The target was the cAMP-dependent protein kinase catalytic subunit from Mucorales.

Target sequence: MSSNYIVTFKKDTPDHVIEEEVKKVEQSGCTIKHRYNAAIKGFSVEVPDEHVSTLSFKGEHVNGVEADGEVTTQGKALLQ

Starting antibody Fv, numbered sequentially along each chain: VH: QVQLQESGPGLVKPSQTLSLTCSFSGFSVNSNLFFIGWIRQPSGKGLEWLAYITFYDDKNYNPSLKSRLTISKDTSKNQVSLKITSVTAADTAVYFCARSKHFEKFYWGQGTLVTVSS VL: DIQMTQSTSSLSASVGDRVTITCRASQRVGDALAWYQQKPGKAVKLLIYYASELESGVPSRFSGSGSGTDYTLTISSLQQEDFATYFCQQLDSDPFTFGQGTKLEIK

A model of the two together, with the target as the first chain:
Amino acid sequence: MSSNYIVTFKKDTPDHVIEEEVKKVEQSGCTIKHRYNAAIKGFSVEVPDEHVSTLSFKGEHVNGVEADGEVTTQGKALLQ
Amino acid sequence: QVQLQESGPGLVKPSQTLSLTCSFSGFSVNSNLFFIGWIRQPSGKGLEWLAYITFYDDKNYNPSLKSRLTISKDTSKNQVSLKITSVTAADTAVYFCARSKHFEKFYWGQGTLVTVSS
Amino acid sequence: DIQMTQSTSSLSASVGDRVTITCRASQRVGDALAWYQQKPGKAVKLLIYYASELESGVPSRFSGSGSGTDYTLTISSLQQEDFATYFCQQLDSDPFTFGQGTKLEIK
């Protein structure tokens, strides 16, 4: 089972901070679906339930995390 | 279905401020997917992007018009407003608001005609 | 600003024809390209997003292709209701500029 999320960053977030977060997410076994870098800075990501406990989208540069569709009970832990 | 409705004065005199409101339902101004933009089309002419506002409260304006534009949101009313100061006949157009969920998927309102005339 | 050019302002065609409408960006916009249909007195309708993805409810005779700077909208078998003006828009960089439009008329 997996859930999809949209993670957004504050406008002034340096690109390298976003790239580091993308790398961390991919190394945790998650899939980046789309990247946003115009009006919205962030990415959409698919997170398997087994990887939820190893992730947090609560860094100082993160503006928000929202569900992109249905979210599993395990996946609710990643929502702000 | 998400709905967008533009509201405007119909007729505005030169040098006055044109105020437009986009009212919407089916999504929230507090969603991190929130994005409302304004577009205009003078009669028989092309489309011109004017401004947008995001859930970050980030605002962006077409540089050619930036000094005259102000965009804002009202979370209690599910509304986004656009003001254009010091209007002239060149500002006569149909004004559309548009929203996006995934940024590159825009859904437009029906448009509202604003005429600038003495 | 990224300039979007639709070199053909008007096309004449008959029902059943295959029609292509082109759009060129002054610099790369990747998949950040949308196509819209506009008819007099009607709301502007999204047809294609991400350069090639068909919006829900849009007939499969519409398709989009292209990448980099050169993009096309294709209508494989023109129908009566397809006579309209078609616009491209880039969504790569602010301001999100539009092509000038291509009016598709009855021959």

All structures were generated by a model, and the effects on binding were predicted from them rather than measured.

## Mutant 1: heavy-chain 102 and 103

Heavy-chain p.His102Gly and p.Phe103Leu replaced neighbouring rings in CDR-H3. The starting antibody, the first parent, had no reliable placement on the target, so its contacts were unknown. By the model, the mutant was about as likely to bind. Its placement was also uncertain, and neither substitution was kept.

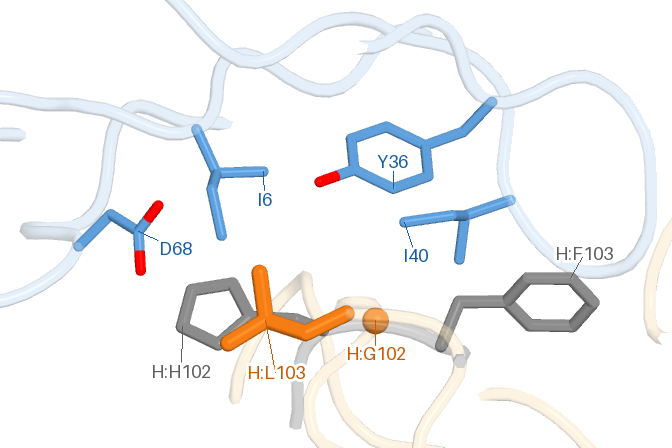
Heavy-chain p.His102Gly and p.Phe103Leu, with the old binder laid onto the new pose, old side chains in gray, new in orange, and target Ile6, Tyr36, Ile40 and Asp68 in blue. Each close-up shows one of several predicted models, with close polar atoms joined by dashes; the description keeps to bonds found in a majority of the models.

## Mutant 2: heavy-chain 52

In CDR-H2, heavy-chain p.Tyr52Ser cut a tyrosine with no assignable partners down to a small polar residue. The predicted chance of binding hardly moved. No definite binding mode emerged, and the tyrosine stayed.

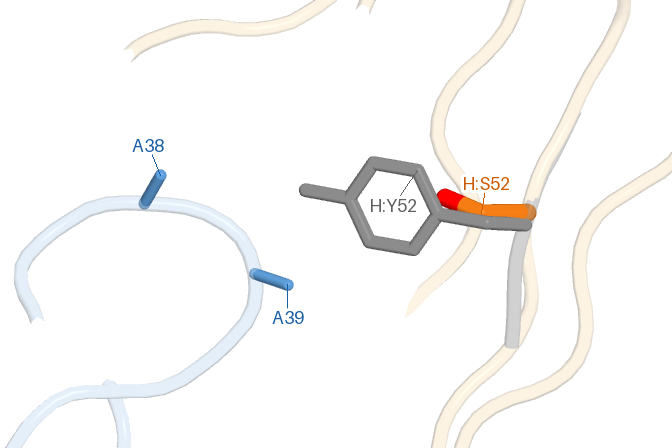
Heavy-chain p.Tyr52Ser with target Ala38 and Ala39.

## Mutant 3: heavy-chain 31

Heavy-chain p.Ser31Asn exchanged a CDR-H1 hydroxyl, its contacts likewise unknown, for an amide. The model found binding no more or less likely. It still could not place the antibody with confidence, and the parent stood.

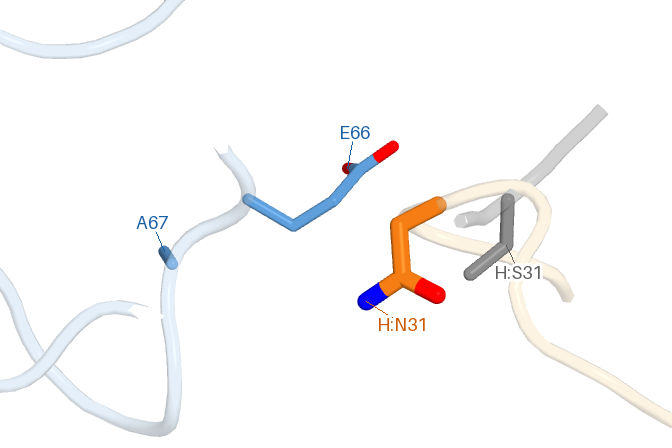
Heavy-chain p.Ser31Asn with target Glu66 and Ala67.

## Mutant 4: heavy-chain 55

Heavy-chain p.Phe55His put a smaller, more polar ring at a CDR-H2 position whose partners were undefined. Modelled binding remained about as likely as before. The orientation was too uncertain to interpret, and the substitution was dropped.

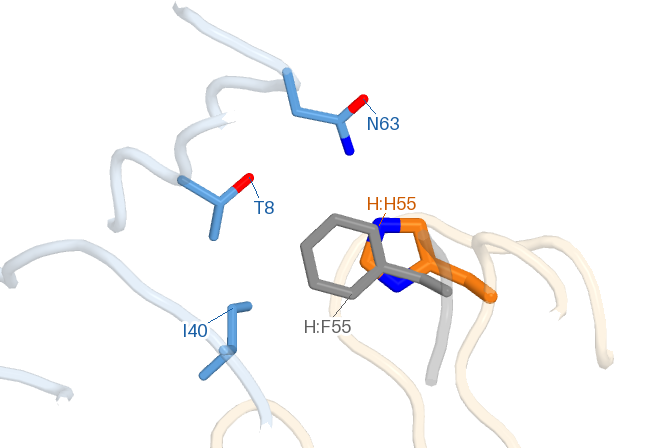
Heavy-chain p.Phe55His with target Thr8, Ile40 and Asn63.

## Mutant 5: light-chain 92

In CDR-L3, light-chain p.Asp92Trp replaced a short acidic side chain, with no established contacts, by an indole. This mutant was far more likely to bind, by the model, and became the parent.

The antibody now took up a defined position, with the tryptophan lying against target Arg35, Tyr36 and Asn37, where a strand runs into a loop. A broad, rigid ring can cover both backbone and side-chain atoms along such a stretch, and it probably supplied an anchor that aspartate could not.

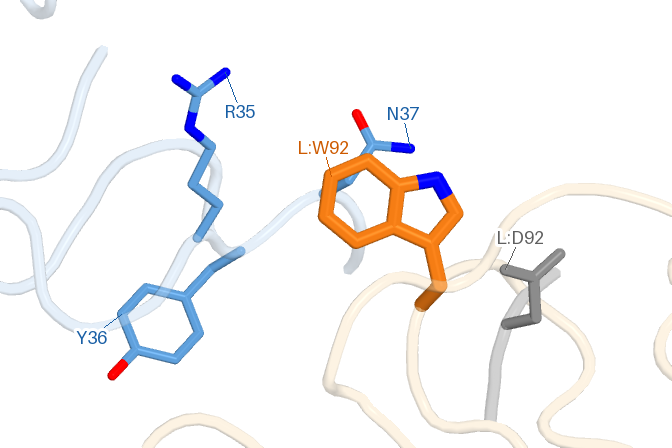
Light-chain p.Asp92Trp with target Arg35, Tyr36 and Asn37.

## Mutant 6: light-chain 94

Light-chain p.Asp94Glu lengthened a CDR-L3 side chain that only grazed target Ala38. The predicted likelihood of binding was essentially unchanged. Glutamate rested against target Ala38 and hydrogen-bonded to the backbone of Ala39, but the cost of ordering a more flexible side chain may have cancelled the gain. Aspartate was retained.

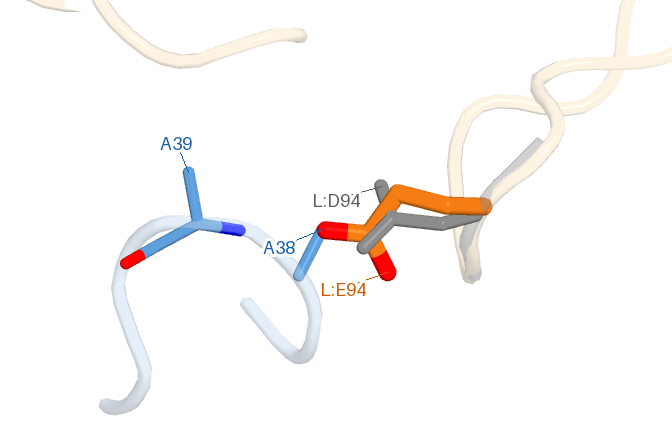
Light-chain p.Asp94Glu with target Ala38 and Ala39.

## Mutant 7: heavy-chain 102 and light-chain 96

Heavy-chain p.His102Lys in CDR-H3 came with light-chain p.Phe96Leu in CDR-L3. The histidine had leaned on target Ile6, and the phenylalanine on target Ala38. The model judged the double mutant more likely to bind, and both substitutions were carried forward.

Lysine kept the contact with target Ile6 and added a salt bridge to Asp68. Leucine made no persistent target contact, while heavy-chain Phe35 gained one with target Ile40. A hydrocarbon stem with a charged tip plausibly suited an isoleucine near an aspartate, but neither substitution was tested alone, so the credit could not be divided.

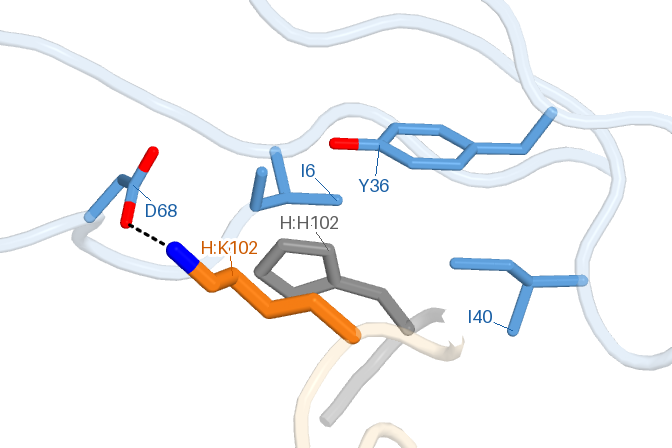
Heavy-chain p.His102Lys with target Ile6, Tyr36, Ile40 and Asp68.

## Mutant 8: heavy-chain 104

Heavy-chain p.Glu104Gln neutralized a CDR-H3 residue that had no lasting contact with the target. Binding was predicted to be about equally likely. Glutamine did not engage the target either, which probably explained why the charge mattered little, and it was not adopted.

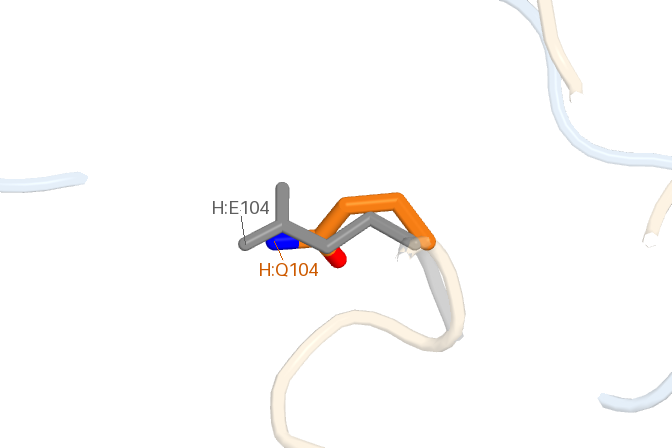
Heavy-chain p.Glu104Gln, with no target residue close enough to draw.

## Mutant 9: light-chain 92

Light-chain p.Trp92Arg replaced the indole that covered target Arg35, Tyr36 and Asn37. Binding became far less likely in the model, so tryptophan stayed. Arginine merely brushed target Tyr36, Asn37 and Ala38. Length was apparently no substitute for a broad ring, and a positive charge near target Arg35 may have added a penalty.

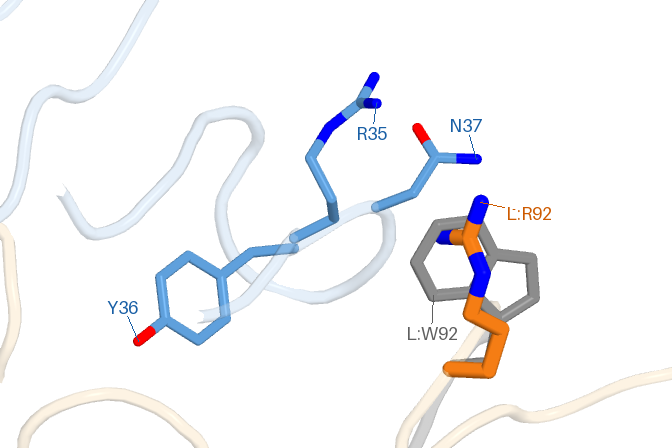
Light-chain p.Trp92Arg with target Arg35, Tyr36 and Asn37.

## Mutant 10: heavy-chain 102 and light-chain 92

Heavy-chain p.Lys102His and light-chain p.Trp92Asp restored two starting residues. The lysine had engaged target Ile6 and Asp68, and the tryptophan target Arg35 through Asn37. By the model, this mutant was much less likely to bind, and it was discarded.

Histidine still met target Ile6 but formed no salt bridge, and aspartate only skimmed target Asn37 and Ala38. Given the single substitutions at light-chain 92, losing the indole probably explained much of the drop; the lysine's share remained unresolved.

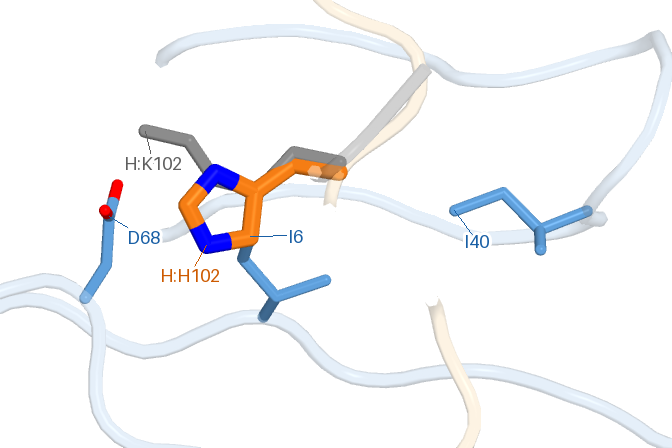
Heavy-chain p.Lys102His with target Ile6, Ile40 and Asp68.

## Mutant 11: heavy-chain 35

Heavy-chain p.Phe35Val shrank a CDR-H1 side chain that sat against target Ala39 and Ile40. The result was more likely to bind, according to the model, and became the parent.

Valine made only glancing contact with target Ala39, but heavy-chain Phe103 now settled against target Ile40. Removing one bulky ring may have let the target loop fit more comfortably against another, so the benefit seemed to be indirect.

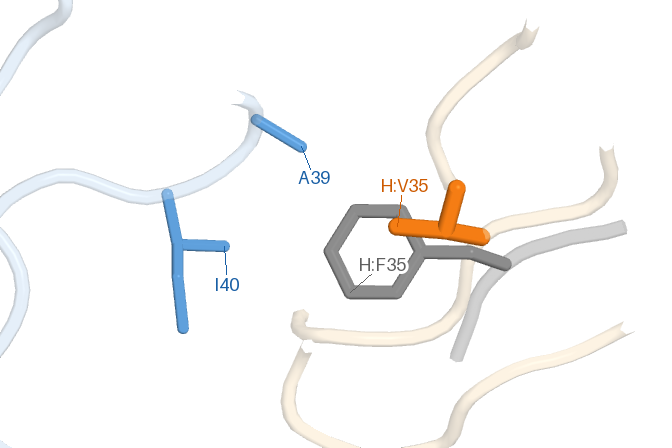
Heavy-chain p.Phe35Val with target Ala39 and Ile40.

## Mutant 12: heavy-chain 32

Heavy-chain p.Asn32Arg altered a CDR-H1 residue that touched target Glu66 and hydrogen-bonded to it through its own backbone. The computed chance of binding stayed level, and asparagine remained.

Arginine formed a salt bridge with target Glu66 and hydrogen bonds to the backbones of Asn63 and Gln80. Heavy-chain Val35 and Thr54 closed onto target Ala39, while heavy-chain Leu33 lost target Ile40. That loss, with the cost of desolvating charged groups, may have offset the new bonds.

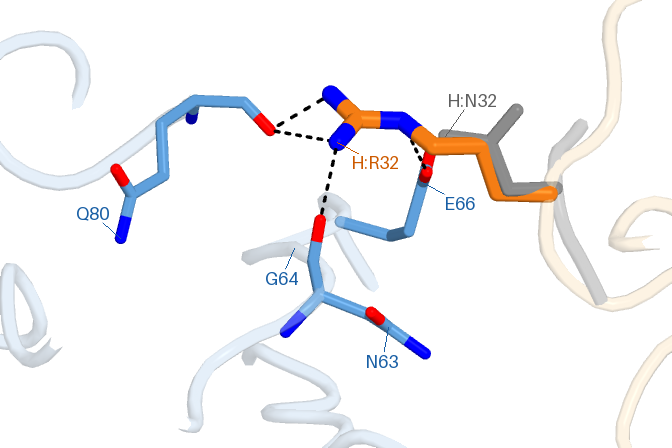
Heavy-chain p.Asn32Arg with target Asn63, Gly64, Glu66 and Gln80.

## Mutant 13: heavy-chain 56

Heavy-chain p.Tyr56Phe removed the hydroxyl from a CDR-H2 ring resting on target Asn63. The model rated binding about as likely either way. Phenylalanine scarcely reached that asparagine, suggesting that the closer contact had contributed little. The parent was kept.

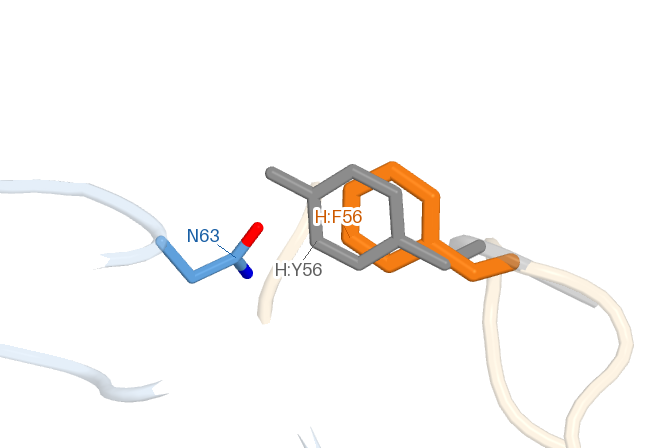
Heavy-chain p.Tyr56Phe with target Asn63.

## Mutant 14: light-chain 93

Light-chain p.Ser93Met enlarged a CDR-L3 residue in faint contact with target Asn37 and Ala38. No appreciable change followed in the predicted likelihood of binding. Methionine touched the same residues just as lightly, apparently finding no pocket to fill, and serine stayed.

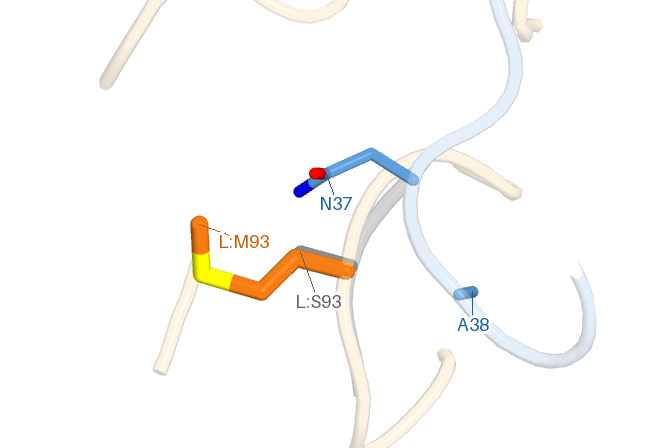
Light-chain p.Ser93Met with target Asn37 and Ala38.

## Mutant 15: heavy-chain 32 and 102

Heavy-chain p.Asn32Pro and p.Lys102Arg were made together. The asparagine had hydrogen-bonded to target Glu66, while the lysine spanned target Ile6 and Asp68. In the model, the pair left binding about as likely, and neither was retained.

Proline, which lacks a backbone NH, lay against target Glu66 without the hydrogen bond. Arginine reproduced the lysine's packing and salt bridge, and heavy-chain Val35 made firmer contact with target Ala39. Both substitutions may have been tolerated, although opposing effects could not be excluded.

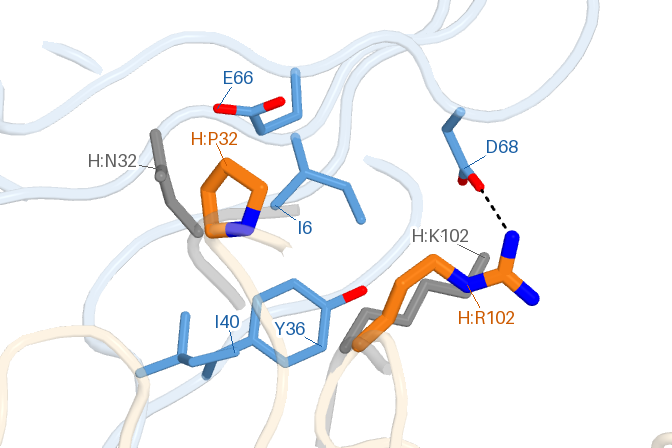
Heavy-chain p.Asn32Pro and p.Lys102Arg with target Ile6, Tyr36, Ile40, Glu66 and Asp68.

## The design and its interface

The best design was mutant 11: VH: QVQLQESGPGLVKPSQTLSLTCSFSGFSVNSNLFVIGWIRQPSGKGLEWLAYITFYDDKNYNPSLKSRLTISKDTSKNQVSLKITSVTAADTAVYFCARSKKFEKFYWGQGTLVTVSS VL: DIQMTQSTSSLSASVGDRVTITCRASQRVGDALAWYQQKPGKAVKLLIYYASELESGVPSRFSGSGSGTDYTLTISSLQQEDFATYFCQQLWSDPLTFGQGTKLEIK

It carried heavy-chain p.Phe35Val and p.His102Lys with light-chain p.Asp92Trp and p.Phe96Leu. The model placed it confidently and found it far more likely to bind than the starting antibody.

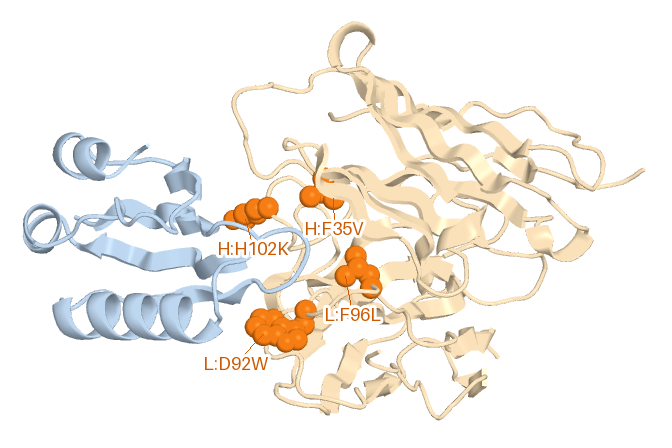
The whole final complex, with the target in pale blue, the binder in pale orange and side chains that differ from the start as orange spheres.

Above all, the predictions favored tryptophan at light-chain 92, spread across target Arg35 to Asn37. They also favored valine over phenylalanine at heavy-chain 35, with heavy-chain Phe103 covering the hydrophobic target loop from Ala38 to Ile40. A long, positive side chain at heavy-chain 102 appeared to suit target Ile6 and Asp68, although its benefit was seen only alongside light-chain Leu96.

Around these, heavy-chain Leu33 met target Ile6, Ile40 and Glu66, while heavy-chain Asn32 and Tyr52 hydrogen-bonded to target Glu66 and Ala39, respectively. Light-chain Asp31 and Tyr50, never varied, did the same with target His34 and Tyr36.

The predictions argued most strongly against aspartate or arginine at light-chain 92. They gave no clear reward for extra polar bonds from heavy-chain 32 or light-chain 94, and pointed instead to a broad aromatic anchor with uncrowded hydrophobic packing beside it.